A helical surface crowded with charge is hard to bind, because each acidic or basic group that a binder covers gives up water and needs something in return. The site on the bacterial bacillithiol system redox-active protein YtxJ is such a surface, with glutamates and aspartates interspersed with a lysine, an arginine and a few uncharged side chains. The binder here is a nanobody. All structures and binding outcomes below are computed predictions, with no affinity measurements behind them.

Target sequence: MGLKKILFGNTNEKPSKFNWKELETIEQLDTIEKESYSKPVLIFKHSTRCGISRSVLKAFEKQFKDLHADFYYLDLLNHRDISNEIASRYNVVHQSPQLLILKDGKVVKHDSHYNLLELKAAIE

Starting nanobody: QVQLVESGGGLVRTGGSLRLSCAASGSGYSFGDMKWYRQAPGLQREWIATIFRDGSTVYASSVEGRFTGSRENEETVYLYLNNLEPEDTAVYYCEVRLLRGGARYWGQGTQVTVSS

Here is the predicted structure of the unmutated complex.
């Protein structure tokens, strides 16, 4: 048994089964708002260069995988403009990592860092 | 600098119809989603429809099937009120969000009165 297999397998590096939609354009925010009238939409802001953000992302995927919602992933390294538009549109100060929950055209809850994991109860 | 004006309200009999209009204006601005609300006497303001830039529309359950929203262009939307009932009596308001940023503007409202 190789050391790489132990470290790699124990770090949850296996392929994600999470059904992410990528948030890559400001125009998608209109689509997201429309969807929020049918079921909750969750936007996860992630920085690929931040260790805390990666750890929170992996925990989020484990804890939220069975939730009935649409899940959007925002790559902050490449899309800071979209993060700024979200902050302006919904009056939510930008954080990283950050989770926003949209229902009926509004951000009903948001939180950041490890605390965002506690928001699953707000949806259920 | 941004103005939002509703029109088309009036007095109508039960079962009647009206068309409301909402026009946004302001040099240098682009407009995002436009929403319709209403407020009946003694009640809280109620969201009734959202009309997106592409013309697609979502409705509150209280009006779905009777009210239809449409979008003529970036600045102008309509709300068609059909099969009106006395409980639809309210001041109808339009709200617009700027395409970029979070600024919202409200109109003055237009009165709809449905008589028996």
């Amino acid at each position: 048994m190789g050391l790489k297999k132990i470290l790699f397998g124990n770090t949850n590096e296996k392929p994600s089964k999470f059904n992410w939609k990528e948030l890559e354009t400001i125009e998608q925010l209109d689509t997201i708002e429309k969807e929020s009238y049918s079921k909750p939409v969750l936007i996860f802001k992630h920085s690929t260069r931040c260790g805390i953000s990666r750890s929170v992302l992996k925990a989020f995927e484990k804890q939220f995988k069975d939730l009935h919602a649409d899940f959007y992933y925002l790559d902050l390294l490449n899309h800071r403009d979209i993060s700024n538009e979200i902050a302006s549109r919904y009056n939510v100060v930008h954080q990283s990592p950050q989770l926003l929950i949209l229902k009926d055209g509004k951000v009903v809850k948001h939180d950041s860092h490890y605390n965002l994991l506690e928001l699953k109860a707000a949806i259920e | 600098q941004v103005q939002l004006v509703e029109s088309g309200g009036g007095l109508v009999r039960t079962g009647g119809s009206l068309r409301l209009s909402c026009a946004a204006s302001g040099s240098g601005y682009s407009f995002g989603d436009m929403k319709w609300y209403r407020q009946a006497p003694g009640l809280q303001r109620e969201w009734i429809a959202t009309i997106f830039r592409d013309g697609s529309t979502v409705y509150a359950s209280s009006v779905e099937g009777r009210f239809t929203g449409s979008r003529e262009n970036e600045e102008t939307v309509y709300l068609y009120l059909n099969n009106l009932e006395p409980e639809d009596t309210a001041v109808y308001y339009c709200e617009v969000r700027l395409l970029r940023g979070g600024a919202r503007y409200w109109g003055q409202g237009t009165q709809v009165t449905v008589s028996s």

Numbering runs sequentially along each chain and follows no antibody scheme. In the starting model, the binder's framework W47 and CDR2 residues T50, F52 and V58 gather around target Y37, while its F52, D54 and S56 engage target K34. In CDR3, R97 forms a salt bridge with target D30, and the backbones of G101 and G102 hydrogen-bond to target E85 and S88, respectively. Each variant is compared with the parent sequence, the best design so far, from which it is made.

The first mutation, S56Y, replaces the CDR2 serine that hydrogen-bonds to target K34. Predicted affinity rises, and the variant becomes the parent sequence. The tyrosine rests against K34, and the backbone hydrogen bond between binder G102 and target S88 disappears. Lysine has a long hydrocarbon stem, and covering it with a ring may be worth more than an exposed hydrogen bond.

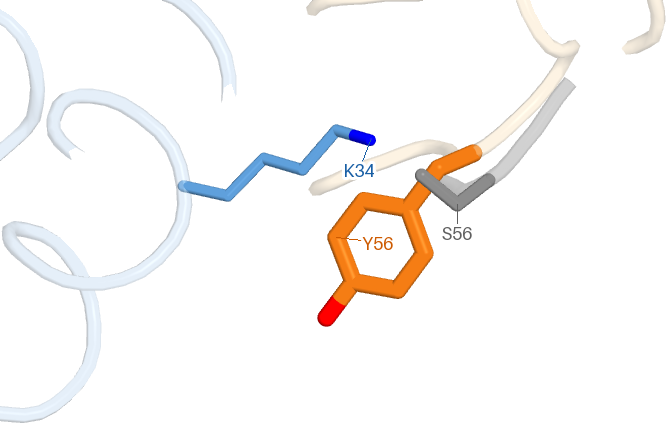
S56Y beside target K34, with the old side chain in gray, the new one in orange and the target in blue. Here and below, any dashes link polar atoms that lie close in one sampled model; some don't hold up in repeat predictions, and the text doesn't count them.

F52D puts an aspartate in place of the CDR2 ring that lies against target E33, K34 and Y37. Predicted binding is much weaker, and the nanobody cannot be placed with confidence. The mutation probably removes a central packing surface while bringing negative charge close to E33.

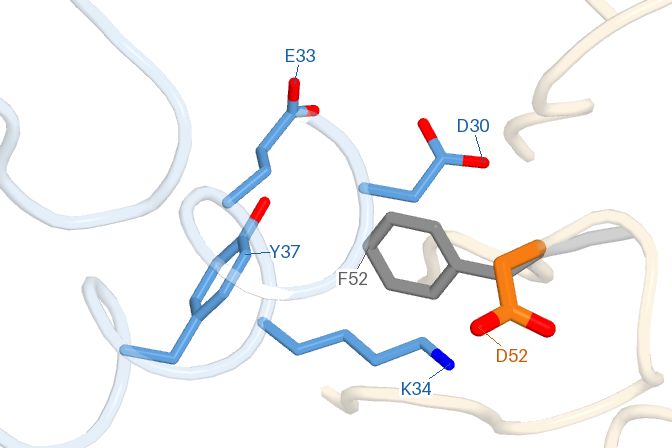
F52D laid onto the parent's pose, with target D30, E33, K34 and Y37.

In CDR3, L99W enlarges a leucine that only grazes target E85 and R89. This variant is a better predicted binder, and the mutation is carried forward. The tryptophan lies against a different patch, target I26, E27 and D30. Its broad indole seems able to cover the isoleucine and the carbon portions of the two acids, which leucine does not reach.

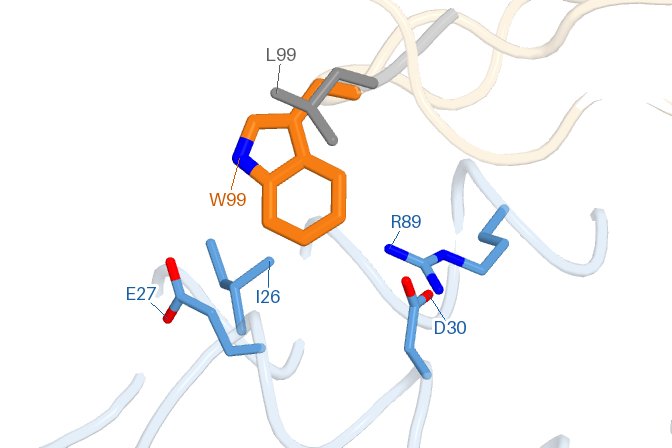
L99W with target I26, E27, D30 and R89.

W99F exchanges that indole, in contact with target I26, E27 and D30, for a single ring. Predicted affinity falls sharply. Phenylalanine keeps I26 and E27 but loses D30, and a new hydrogen bond from the binder's G101 backbone to target S88 does not compensate. Aromatic character alone appears insufficient without the reach of the larger ring.

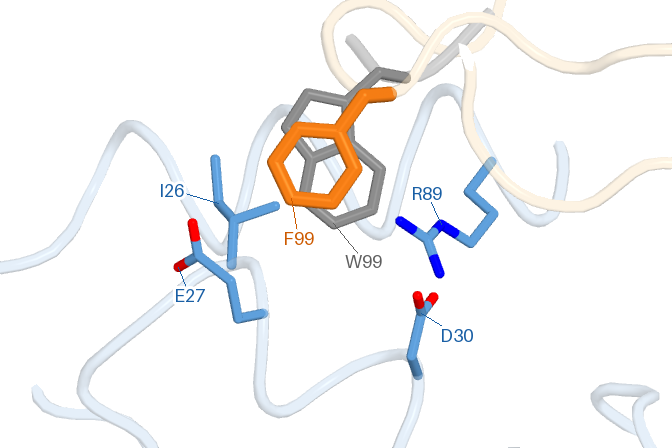
W99F with target I26, E27, D30 and R89.

G102W adds a large side chain to a CDR3 glycine that makes only glancing contact with target E85, S88 and R89. The result is a far poorer predicted binder, with no reliable bound arrangement. The loop may lack room for an indole here, or may need backbone angles that glycine adopts most easily.

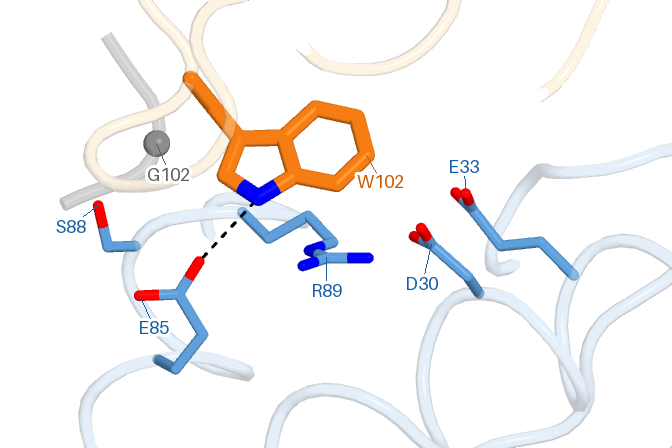
G102W with target D30, E33, E85, S88 and R89.

Binder R97 pairs with target D30 and lies against target R89, despite sharing its positive charge. With R97W, predicted binding is much weaker. The model gives no dependable complex, but the likely lesson is that the salt bridge outweighs any repulsion between the arginines. The rigid bulk of tryptophan could also contribute.

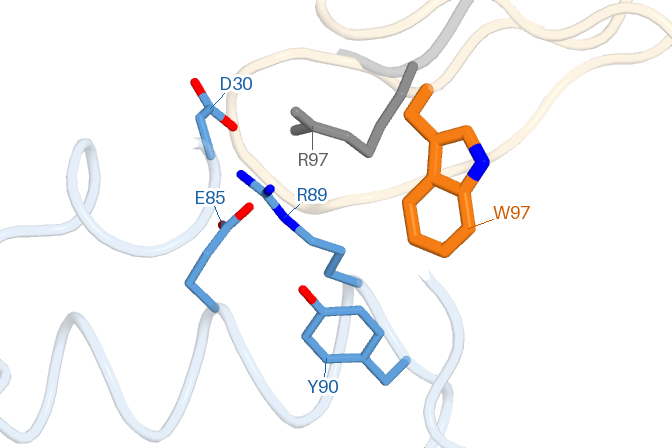
R97W with target D30, E85, R89 and Y90.

G101Q gives a polar side chain to the CDR3 glycine whose backbone hydrogen-bonds to target E85. Predicted affinity falls steeply, and the binding geometry becomes uncertain. Glutamine has the same backbone groups, so the trouble may be that a side chain disfavors the loop shape that presents them.

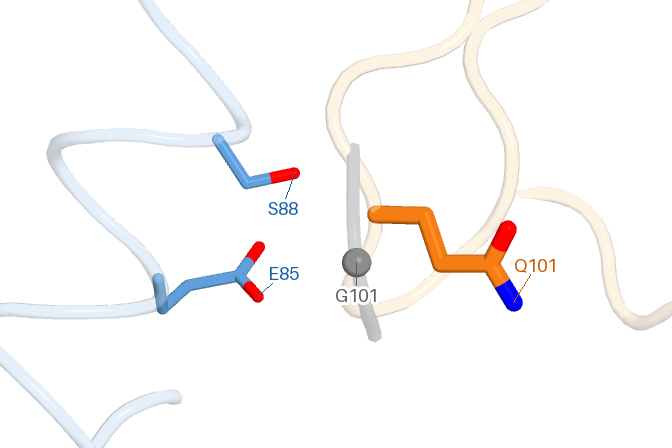
G101Q with target E85 and S88.

Back in CDR2, Y56R swaps the ring resting on target K34 for an arginine. This is a much poorer predicted binder, for which no trustworthy pose emerges. Placing a positive charge beside the lysine while removing the ring is a plausible cause.

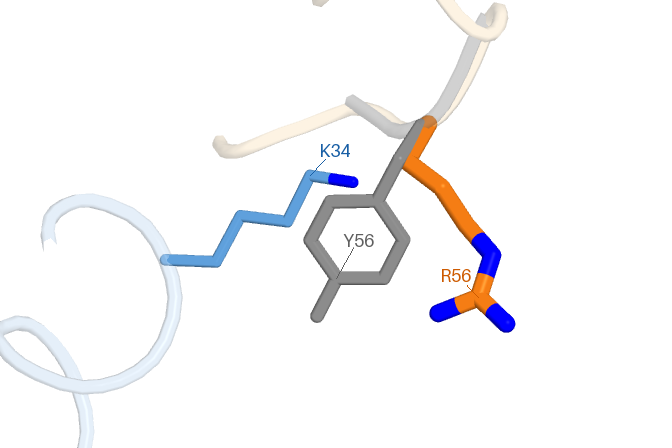
Y56R laid onto the parent's pose, with target K34.

G101F places an aromatic ring on the CDR3 position whose backbone bonds to target E85. Predicted binding is far weaker, and the complex is poorly defined. Polar glutamine and nonpolar phenylalanine fare alike, which suggests a limit set by space or backbone conformation.

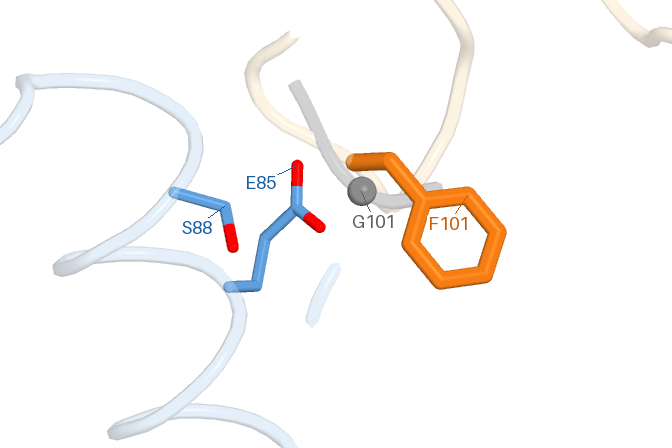
G101F with target E85 and S88.

R100P introduces proline at the neighboring CDR3 position, where arginine leans on target I26. A large fall in predicted affinity follows. The proline only brushes target I26 and E85. It lacks the long stem that arginine lays along the isoleucine, and its constrained backbone may also distort the loop next to binder W99.

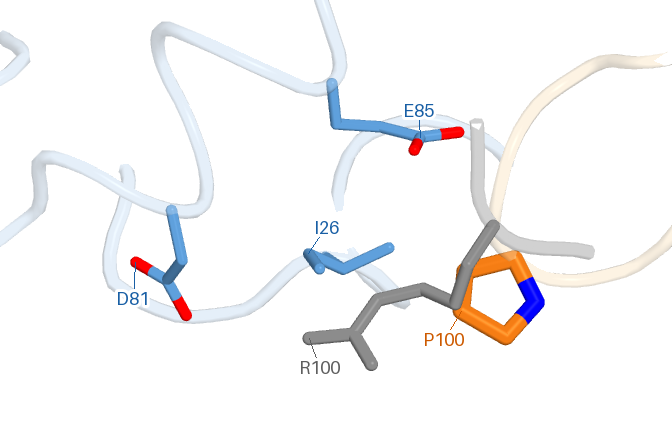
R100P with target I26, D81 and E85.

R53N shortens and neutralizes a CDR2 arginine that has only marginal contact with target D30. The variant is a far poorer predicted binder and has no well-defined position on the target. So slight a contact does not explain the loss, though longer-range attraction to the acidic surface might play a part.

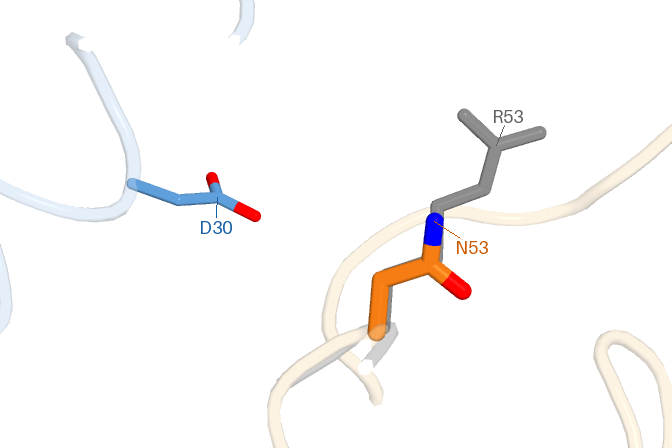
R53N laid onto the parent's pose, with target D30.

Y56G removes the CDR2 side chain that covers target K34. Predicted affinity falls a long way, leaving no credible docking. Serine supports a complex in the starting design, so the missing ring may be only part of the cause: glycine could also loosen the loop.

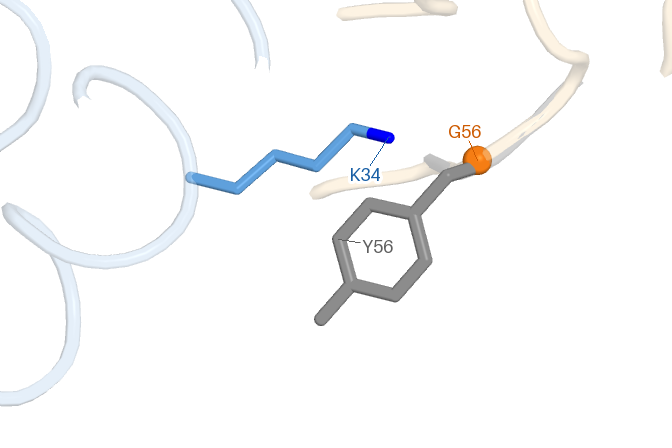
Y56G laid onto the parent's pose, with target K34.

Y56K replaces the same tyrosine, lying against target K34, with a lysine. Predicted binding is much weaker, and the model cannot settle on a placement. As with arginine, a flexible cation is probably a poor neighbor for the target's lysine, and it might also compete for binder D54.

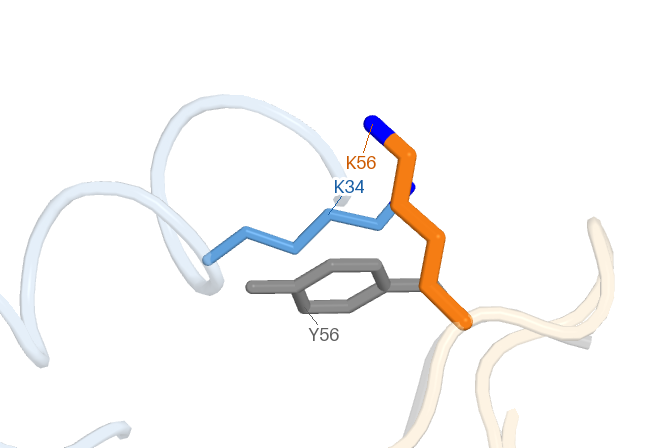
Y56K laid onto the parent's pose, with target K34.

With Y56P, the aromatic ring on target K34 gives way to the small aliphatic ring of proline. This makes a much poorer predicted binder, without a convincing bound structure. Proline offers neither tyrosine's flat face nor serine's hydroxyl, and it may bend CDR2 out of shape.

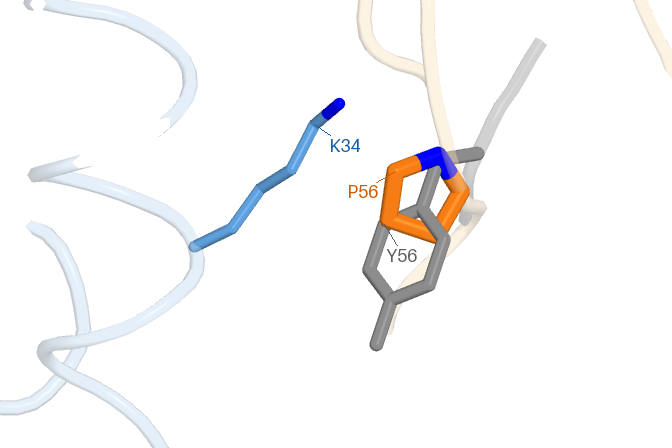
Y56P laid onto the parent's pose, with target K34.

W99I substitutes a branched aliphatic residue for the CDR3 indole that spans target I26, E27 and D30. Predicted affinity falls greatly, and no new contacts can be reliably assigned. Together with leucine and phenylalanine, isoleucine suggests that this position depends on tryptophan's size and shape more than on general hydrophobicity.

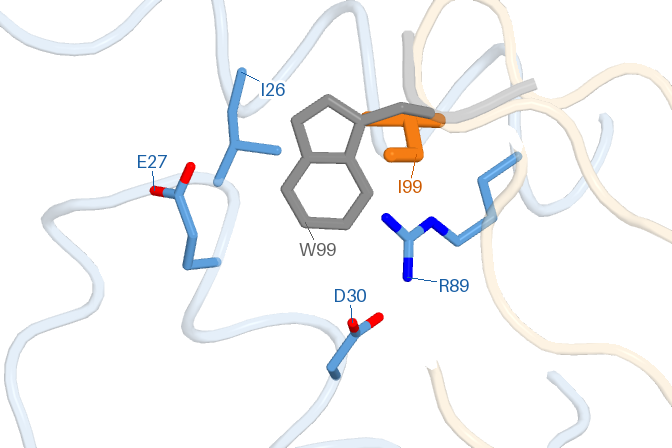
W99I with target I26, E27, D30 and R89.

Binder V58, in CDR2, sits against the ring of target Y37, and V58N turns it into an amide of similar size. Predicted binding is far weaker, with the nanobody's position left in doubt. Asparagine would probably have to shed water beside the ring without gaining a good hydrogen-bond partner, a cost that valine avoids.

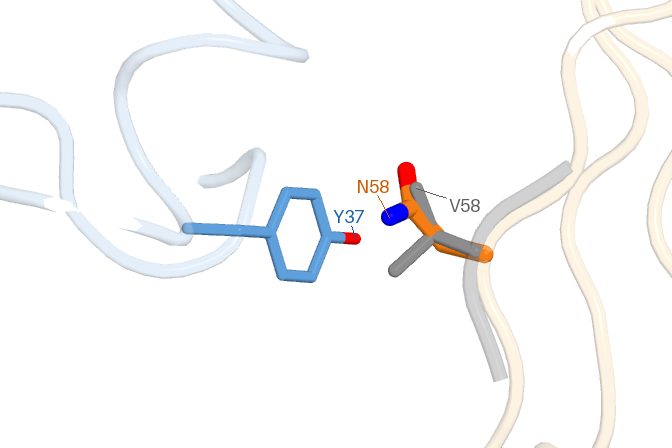
V58N with target Y37.

In CDR1, D33T replaces an aspartate that sits near another negative charge, target E33. Predicted affinity rises, and the mutation joins S56Y and L99W in the parent sequence. The threonine itself makes only faint contact with target D30. Elsewhere, the backbone of binder W99 gains a hydrogen bond to target R89, and binder R104 gains one to the backbone of that same arginine. The likely benefit is relief of charge repulsion, which may let CDR3 settle more closely.

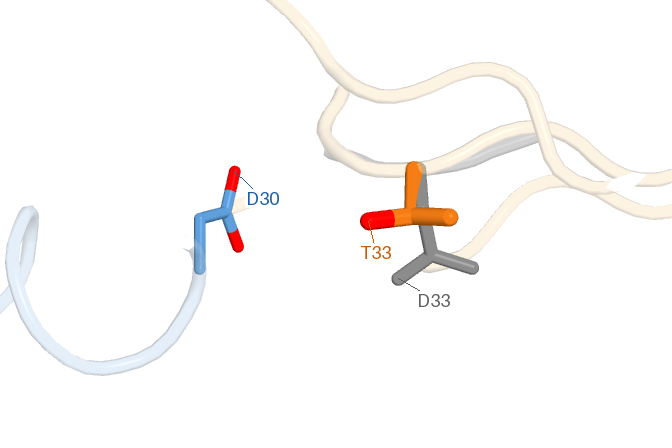
D33T with target D30.

G101E puts an acid on the CDR3 glycine that bonds through its backbone to target E85. Predicted binding is weaker, so the parent sequence stands. The glutamate only skims target I26, and the interface rearranges. Binder T33 gains backbone and side-chain hydrogen bonds to target D30, and binder K35 forms a salt bridge with target E33. However, binder W47 leaves target Y37, and target D30 loses both its packing with binder F52 and its salt bridge with binder R97. Losing glycine probably disturbs the loop again, perhaps compounded by repulsion from E85, although the contacts do not establish why this costs less than glutamine or phenylalanine does in the earlier parent.

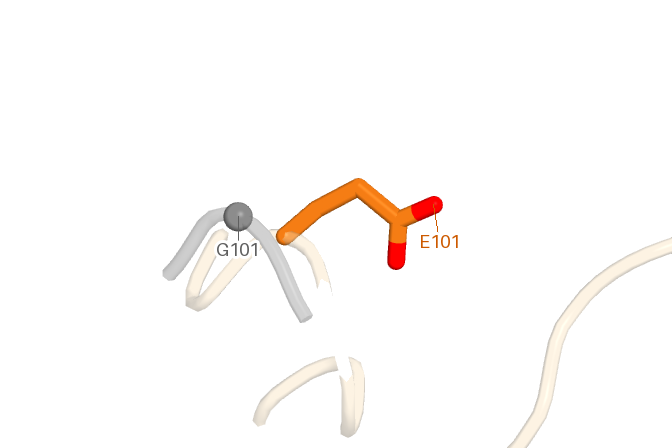
G101E with the parent binder laid onto the new pose, where no target residue is close enough to be drawn.

The best design overall carries D33T, S56Y and L99W. It is a far better predicted binder than the starting nanobody, and its interface is modelled with confidence.

Final nanobody: QVQLVESGGGLVRTGGSLRLSCAASGSGYSFGTMKWYRQAPGLQREWIATIFRDGYTVYASSVEGRFTGSRENEETVYLYLNNLEPEDTAVYYCEVRLWRGGARYWGQGTQVTVSS

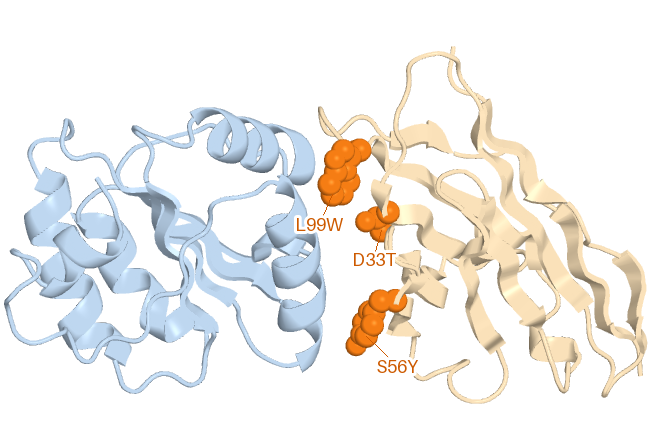
The whole final complex, with the target in pale blue, the binder in pale orange and the side chains from D33T, S56Y and L99W as orange spheres.

The predictions favor a binder that lays rings and other nonpolar groups across this charged surface and secures them with well-placed salt bridges. On one side, that means aromatic F52 against target D30, E33 and K34, Y56 and acidic D54 around target K34, and nonpolar W47 and V58 against target Y37. In CDR3, it means a full-sized tryptophan at 99 over target I26, E27 and D30, an arginine at 97 paired with target D30, and an arginine at 100 that lies on target I26 and, in the final model, pairs with target E85. The roles of binder W47, D54 and R104 rest on modelled contacts alone, since no variant changes them.

The predictions also favor neutral threonine over aspartate at binder position 33, glycines at 101 and 102, and arginine at 53 despite its scant contact. They argue against acids at 33 or 52 near target E33, a cation, glycine or proline at 56, a polar amide at 58, smaller side chains at 99, and proline or added bulk in the CDR3 stretch from 100 to 102.